# Side-chain requirements of a minibinder against a PilZ domain

An exposed surface of β-strands and loops poses a mixed chemical problem: a binder must cover hydrophobic side chains while accommodating the charges and backbone groups between them. The target here, a PilZ domain-containing protein from a Pseudomonadota bacterium, presents such a surface to a helical minibinder of 79 residues.

Target sequence: MSVENKRGSDRKDTLNLLDYVVIDEHGTKKERAMARTLNVSEKGILVETHIRFEKGQELLITIGLKNELFEVRGRVAHTEDCGLEAFCSGVEFFEVKPDELIILRKFLEAFNKQQQERQSSD

Starting binder sequence: SIKKLIKEIERIAKQMEELLKDEDPNNKLIFKLFKKDKKEEIKKAKDDDEDGEEKIKKIKRRLLEDKKMIEKLLKRIKQ

Predicted complex (target, then binder):
Amino acid sequence: MSVENKRGSDRKDTLNLLDYVVIDEHGTKKERAMARTLNVSEKGILVETHIRFEKGQELLITIGLKNELFEVRGRVAHTEDCGLEAFCSGVEFFEVKPDELIILRKFLEAFNKQQQERQSSD
Amino acid sequence: SIKKLIKEIERIAKQMEELLKDEDPNNKLIFKLFKKDKKEEIKKAKDDDEDGEEKIKKIKRRLLEDKKMIEKLLKRIKQ
């Protein structure tokens, strides 16, 4: 409930960039741009963008792990305004293959460790 | 001209790289992928004699939007 975090540095201390491609209803790759990763789990990713997504839009998302890229399909579950000229969207992963899940878990371990270290180094 | 547009895109990409120089390796890795994809888009657009310049203008516009986003995020993080 109430989490007093003296480490102050939340996920907004770093960019955590990602690359995405919007996929239309016919499977065609459309817009490609960059966004910010706010949070990630085995189920999905919370992204911050300059462009508002619509619920149900399919994205092909690429996130980085040292010398390795992880590409995953997701679908926008919700979108909300989350700051000045920014939108936050929850994107649910789908069709994640077993070998992709292994890579995703490595990414999550590194991502979570990175966030803990930044908070601790305050 | 197409050559002018490509030089402007390269300048913008260098500015973005400079913005990210002190960022962690994951941000640099993603930007490297993004740059590679943009270079491929430019190469394909150059091979299109009729629509090439228009396509490269769109690439530049999107790149400026991405740069603006990065600048805005870095300003907020610094604040």

Each variant is made from, and compared with, the best design so far, called the template. All structures and outcomes are computational predictions assessed at the interface, not measurements.

## 1. Met69→Phe

Met69→Phe, in binder helix 3, is predicted to be strongly advantageous. The methionine lies against target Met34 and Ala35. The phenylalanine gives up Met34, keeps Ala35 and reaches target Glu48, Thr49 and His50. Nearby, binder Asp66 gains a hydrogen bond to His50, and binder Ile70 takes up contact with Met34. The broad, rigid ring probably covers this patch between strands better than a flexible chain does. This variant becomes the template.

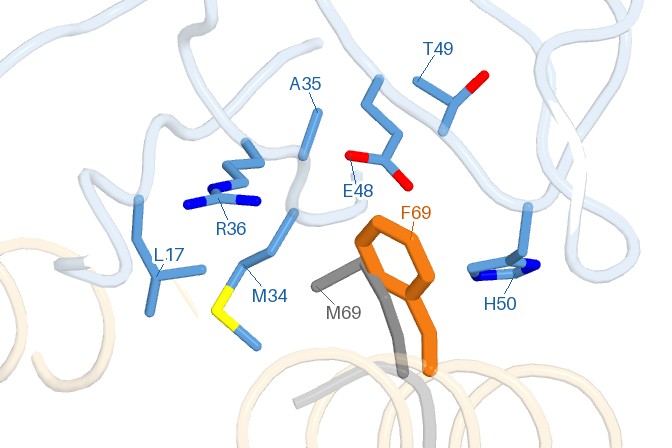
Met69→Phe near target Ala35, Glu48, Thr49 and His50, with the old side chain gray, the new one orange and target residues blue. Only one of the repeated predictions is pictured each time, with dashes for its possible hydrogen bonds; the text follows the consensus of the predictions, so the two can differ.

## 2. Arg62→Ser

Arg62→Ser, in helix 3, is predicted to be tolerated. The arginine forms a salt bridge with target Glu31, whereas the serine only grazes target Arg32. The bridge appears to contribute little, as is common for ion pairs that compete with water. The template keeps Arg62.

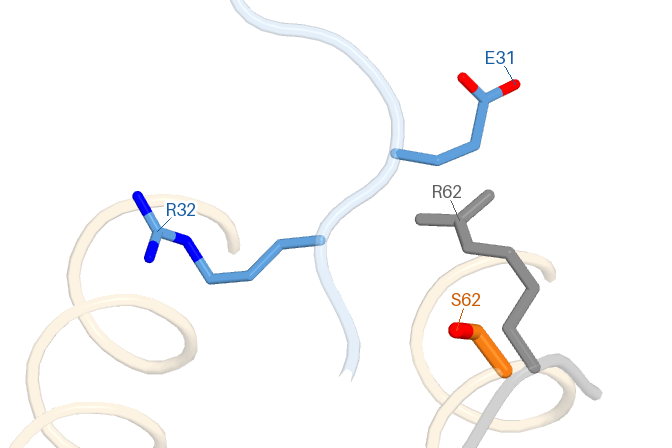
Arg62→Ser beside target Glu31 and Arg32.

## 3. Leu20→Met and Asn27→His

Leu20→Met in helix 1 and Asn27→His in helix 2 leave predicted binding about the same. Methionine retains the contact with target Leu17. Histidine, like asparagine, rests against target Leu15 and Leu17 and hydrogen-bonds to the backbone of Asn16 and Leu17. Both replacements seem to do the work of the originals, and the template is unchanged.

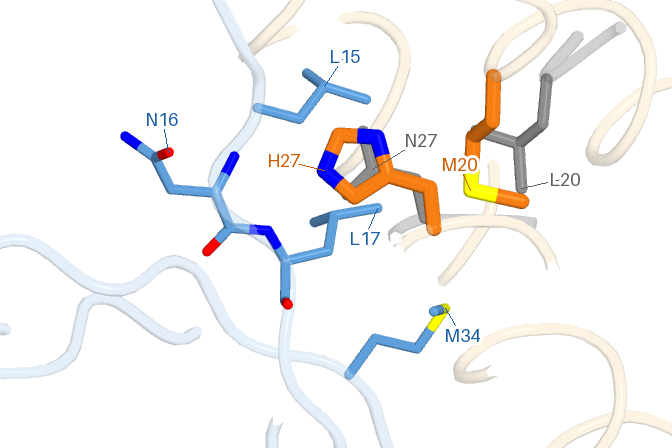
Leu20→Met and Asn27→His with target Leu15, Asn16 and Leu17.

## 4. Glu23→Ile and Leu29→Asn

The variant with Glu23→Ile in a loop and Leu29→Asn in helix 2 is a poorer predicted binder. In the template, Glu23 brushes target Leu15, and Leu29 lies against target Asn67 and Leu69. The variant docks differently, with Ile23 on target Arg32 and Met34 and Asn29 on target His50. Removing one hydrophobic side chain and adding another elsewhere may favor the rearrangement, but the two effects cannot be separated. Neither edit is kept.

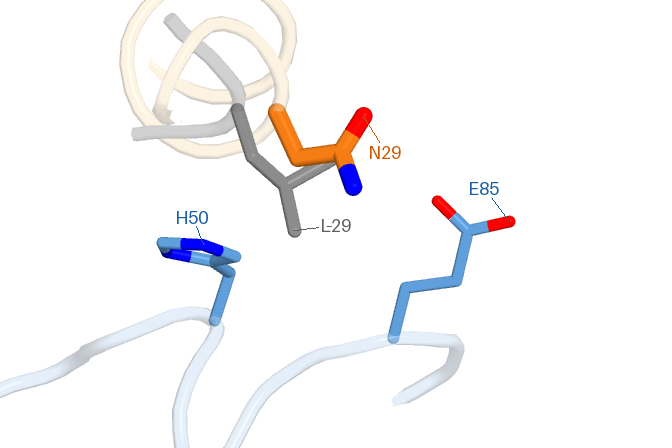
Leu29→Asn with target His50 and Glu85, the old binder superimposed on the new pose.

## 5. Lys38→Arg and Phe69→Asp

Lys38→Arg in helix 2 and Phe69→Asp in helix 3 are predicted to destabilize the complex severely. Binder position 38 trades a hydrogen bond to the backbone of target Arg32 for proximity to that residue's positive charge. Asp69 retains target His50 but loses Ala35, Glu48 and Thr49, and binder Asp66 no longer bonds to His50. A short carboxylate probably suits a site beside Glu48 poorly, although the arginine may share responsibility. Both edits are discarded.

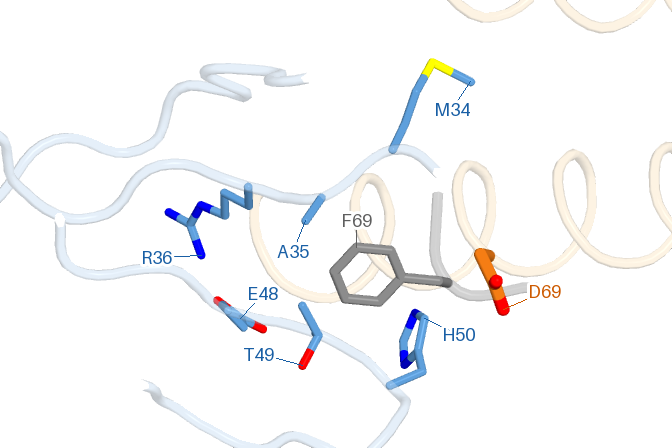
Phe69→Asp among target Ala35, Glu48, Thr49 and His50.

## 6. Glu23→Ser and Leu73→Ile

The variant with Glu23→Ser in the loop and Leu73→Ile in helix 3 is a better predicted binder. The serine gives up the glutamate's marginal contact with target Leu15, while the isoleucine meets target Leu15 and Arg36 just as leucine does. Contact with target Met34 passes from binder Ile70 to Asp66. These small shifts do not clearly explain the gain or assign it to either edit. Both enter the template.

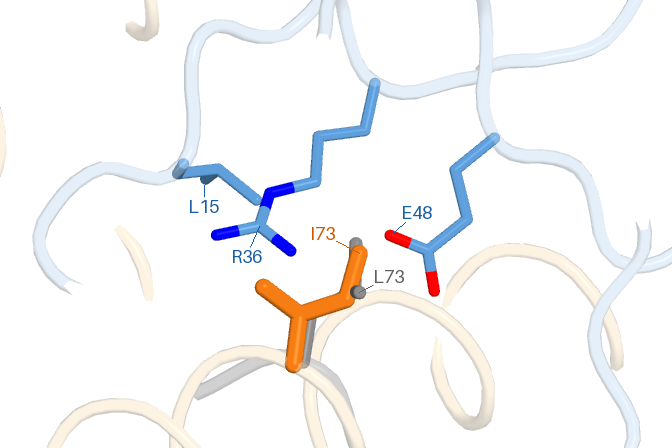
Leu73→Ile beside target Leu15, Arg36 and Glu48.

## 7. Asp66→Thr and Lys72→Arg

Asp66→Thr and Lys72→Arg, both in helix 3, are predicted to be tolerated. The threonine still touches target Met34 but lacks the aspartate's hydrogen bonds to the Met34 backbone and to target His50. The arginine preserves the salt bridge with target Glu85 and adds a hydrogen bond to its backbone. The exchange brings no net benefit, and the template stands.

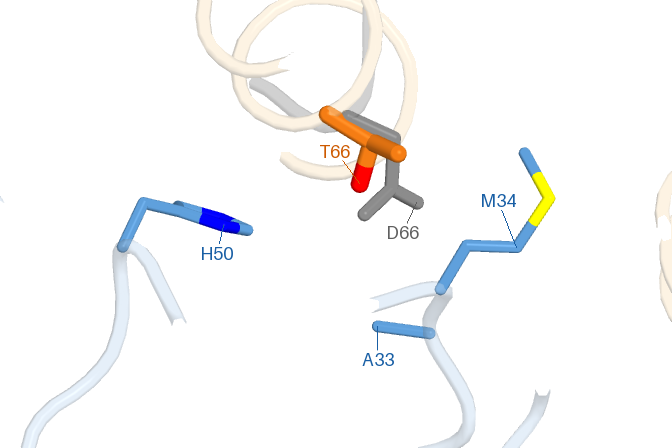
Asp66→Thr with target Ala33, Met34 and His50.

## 8. Leu33→Tyr

Leu33→Tyr, in helix 2, has little effect on predicted binding. The leucine contacts target Thr62; the tyrosine also reaches target Asp19 and Leu69 and hydrogen-bonds to Glu71. The cost of stripping water from these polar groups may offset the added contact. The template retains leucine.

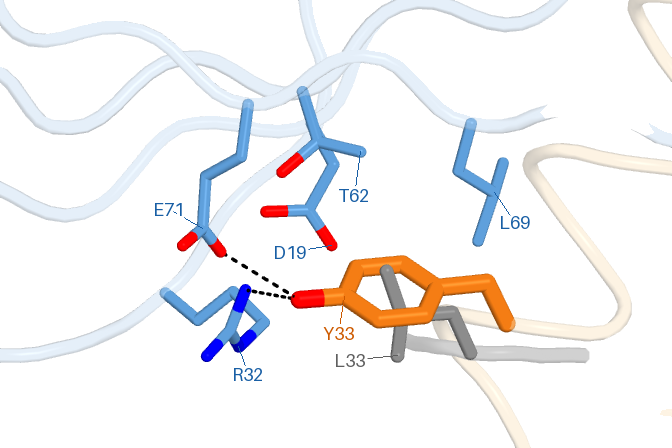
Leu33→Tyr near target Asp19, Thr62, Leu69 and Glu71.

## 9. Ile77→His

Ile77→His, near the end of helix 3, is predicted to be damaging. The isoleucine lies along the target loop at Asp13, Thr14 and Leu15, whereas the histidine engages only Thr14, with a hydrogen bond. Binder Lys72 also loses its salt bridge to target Glu85. The new polar bond apparently cannot replace broader aliphatic coverage of the loop, and the edit is dropped.

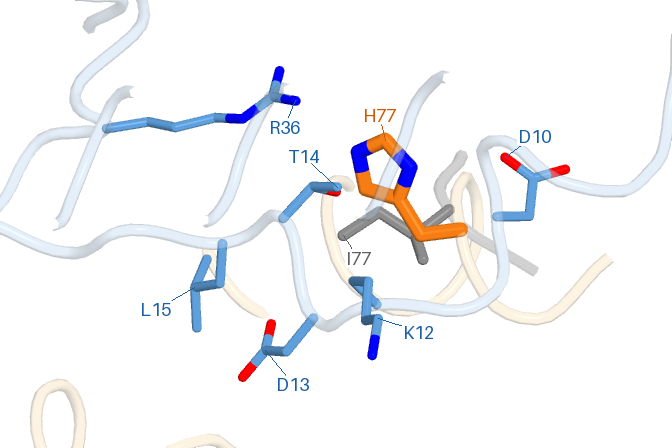
Ile77→His beside target Asp13, Thr14 and Leu15.

## 10. Asp66→Thr

Asp66→Thr alone is predicted to be neutral. As in variant 7, the hydrogen bonds to target Met34 and His50 disappear, while binder Ile30 and Leu33 gain contact with target Met34 and Asp19, respectively. The threonine therefore seems to need no compensation from binder Arg72, which suggests that those hydrogen bonds are dispensable. The template keeps Asp66.

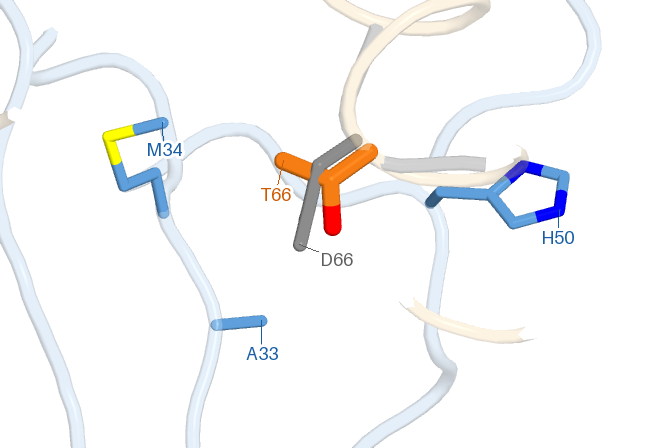
The single edit Asp66→Thr near target Ala33, Met34 and His50.

## 11. Ile30→Ala and Arg62→Gly

Ile30→Ala in helix 2 and Arg62→Gly in helix 3 give a far poorer predicted binder. Ile30 spans the target strands at Leu17 to Asp19 and Thr62 to Gly64, but alanine reaches only Leu17. Its binder neighbors Leu29 and Leu33 also lose contacts, and the glycine forfeits the salt bridge to target Glu31. Because variant 2 tolerates losing that bridge, the missing isoleucine bulk is the likelier cause, though glycine may also weaken the helix. Neither edit is retained.

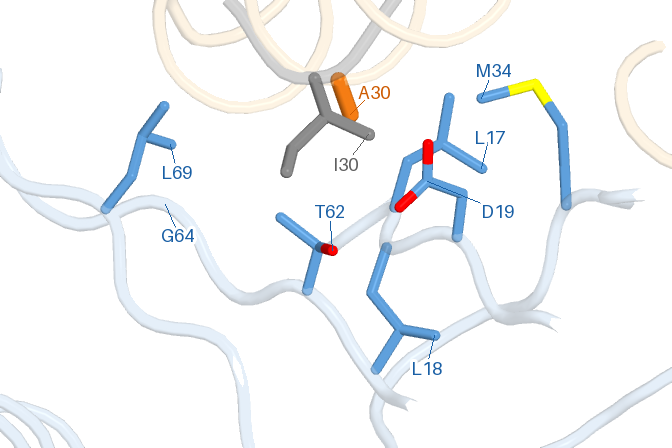
Ile30→Ala with target Leu17, Leu18, Asp19, Thr62 and Gly64.

## 12. Lys58→Trp

Lys58→Trp, in helix 3, leaves the predicted stability of the complex essentially unchanged. The lysine only skims target Glu31, and the tryptophan finds no consistent partner. This position seems too peripheral for a large ring to help, and the template stays the same.

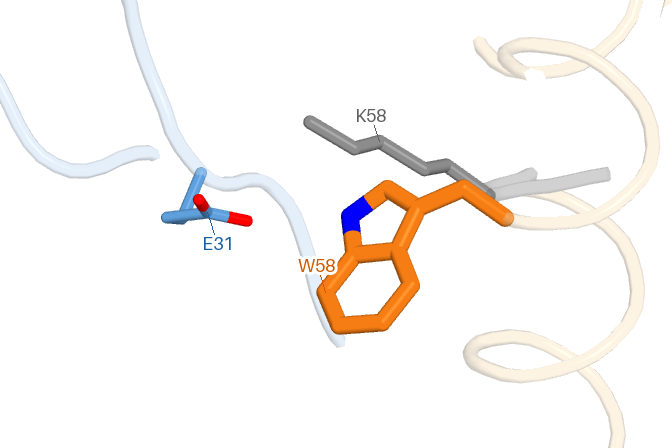
Lys58→Trp and target Glu31.

## 13. Ile73→Asn and Arg76→Glu

Ile73→Asn and Arg76→Glu, both in helix 3, are predicted to destabilize the complex. The asparagine remains against target Leu15 and Arg36 and adds a hydrogen bond to the latter. Binder Arg76 pairs with target Glu48 while lying near the like charge of Arg36; glutamate reverses this, pairing with Arg36 while lying near Glu48. Since the reversal exchanges one repulsion for another, lost hydrophobicity beside Leu15 is a plausible cause, although neither edit is tested alone. Both are set aside.

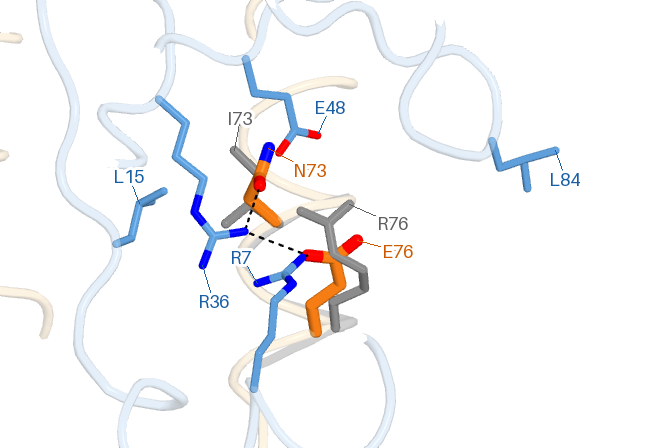
Ile73→Asn and Arg76→Glu with target Leu15, Arg36 and Glu48.

## 14. Ile30→Leu and Asp37→Trp

Ile30→Leu and Asp37→Trp, both in helix 2, are predicted to be tolerated. The leucine loses target Leu18, Asp19 and Gly64 but still bridges Leu17, Thr62 and Ile63, and adds Leu69. The tryptophan rests on target Asp19 and Arg32, removing both the aspartate's repulsion with the former and its salt bridge with the latter. Together with variant 11, this suggests that binder position 30 needs aliphatic bulk more than an exact shape. The template is unchanged.

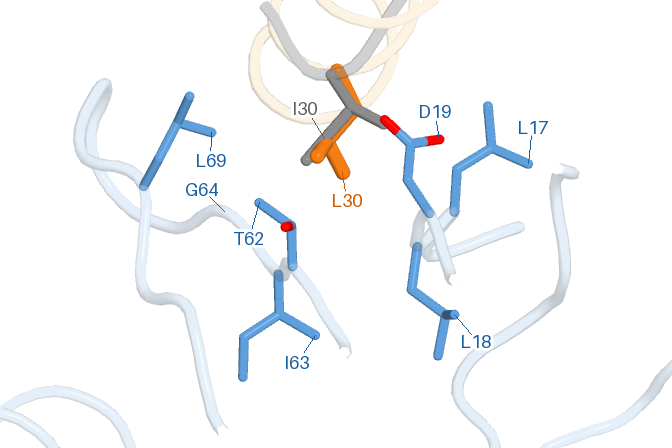
Ile30→Leu among target Leu17, Thr62, Ile63 and Leu69.

## 15. Ile2→Lys and Asp37→Lys

Ile2→Lys in helix 1 and Asp37→Lys in helix 2 are predicted to stabilize the complex. Binder position 2 has no persistent target contact before or after. Lys37 removes the repulsion with target Asp19, but replaces the salt bridge to target Arg32 with a close approach of positive charges. Relief near Asp19 may help, yet variant 14 offers the same relief without a gain, so the contacts leave this result unexplained. Both edits join the template.

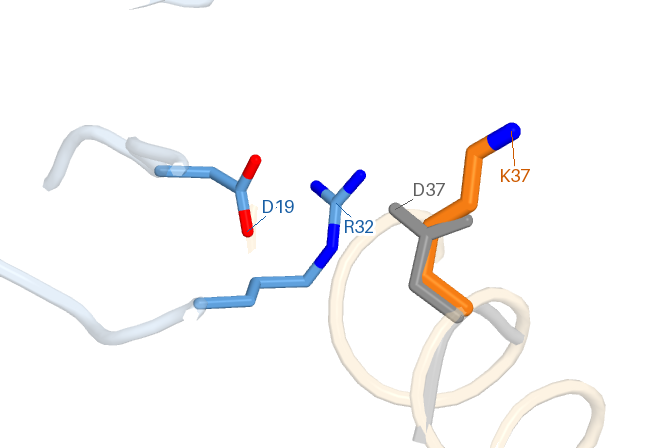
Asp37→Lys with target Asp19 and Arg32.

## 16. Leu33→Tyr and Phe34→Thr

Leu33→Tyr and Phe34→Thr, adjacent in helix 2, are predicted to be highly damaging. In the template, Leu33 covers target Asp19, Thr62 and Leu69, and Phe34 lies along target Arg32, Ala33 and Met34. The variant adopts another pose, in which Tyr33 leaves the interface and Thr34 hydrogen-bonds to target Arg36. Tyrosine alone is tolerated in variant 8, albeit on an earlier template, so loss of the Phe34 ring is the more probable cause. Neither edit is carried forward.

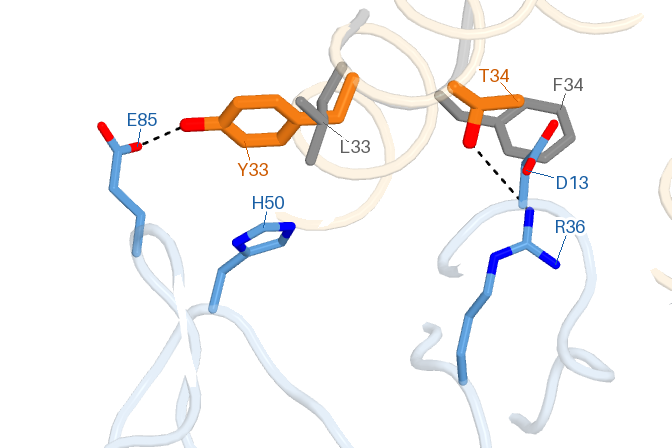
Leu33→Tyr and Phe34→Thr with target Asp13, Arg36, His50 and Glu85, the old binder superimposed on the new pose.

## 17. Asn26→Asp and Lys78→Asn

With Asn26→Asp in helix 2 and Lys78→Asn in helix 3, the variant is a comparable predicted binder. Asn26 hydrogen-bonds to the target backbone at Gly64 and Asn67, and the aspartate does so at Lys66 and Asn67. Binder position 78 stays clear of the interface. Either small polar side chain appears to suit this turn of the target, and the template is retained.

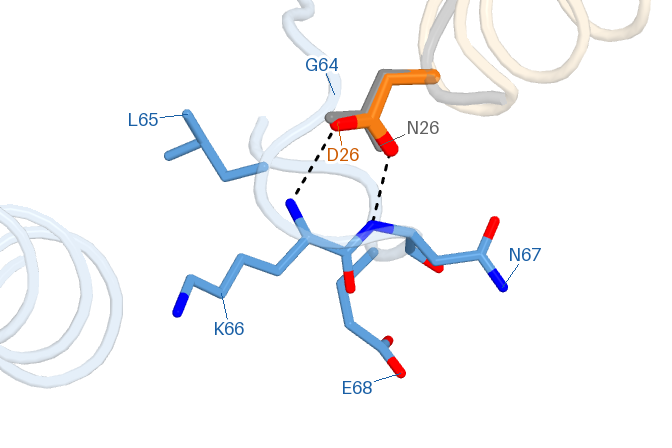
Asn26→Asp beside target Gly64, Leu65, Lys66 and Asn67.

## The resulting design and the preferences of the site

The best design is variant 15, a far better predicted binder than the starting sequence, with a confidently modelled interface. It carries Ile2→Lys, Glu23→Ser, Asp37→Lys, Met69→Phe and Leu73→Ile.

Final binder sequence: SKKKLIKEIERIAKQMEELLKDSDPNNKLIFKLFKKKKKEEIKKAKDDDEDGEEKIKKIKRRLLEDKKFIEKILKRIKQ

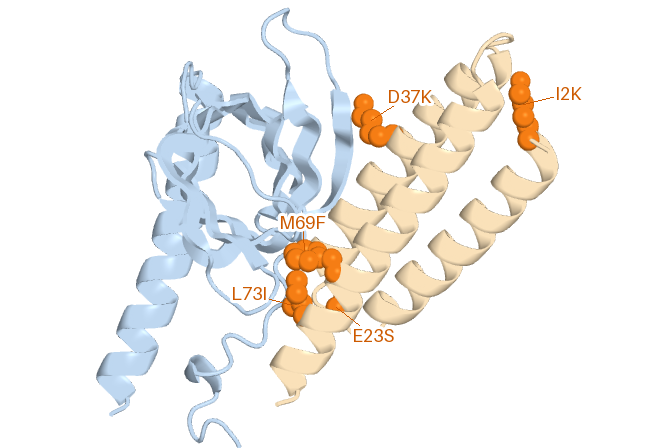
The final complex, with the target pale blue, the binder pale orange and side chains that differ from the start as orange spheres.

The predictions favor hydrophobic coverage by binder helices 2 and 3. Single edits support an aromatic ring at position 69, against target Ala35 and Glu48 to His50, and an aliphatic side chain at 77, along target Asp13 to Leu15. Paired edits suggest a bulky aliphatic residue at 30, between target Leu17 and Thr62, phenylalanine at 34, over target Arg32 to Met34, and isoleucine at 73, beside target Leu15.

Polar positions are more permissive. Binder positions 26 and 27 accept replacements that preserve hydrogen bonding to the target backbone, while 62 and 66 can each lose their polar contacts at little predicted cost. Ser23, Lys2 and Lys37 are favored only as members of the pairs tested. The predictions give no reward for larger rings at 33 or 58, and they argue against shrinking the main hydrophobic side chains or making them polar, even in exchange for a new hydrogen bond.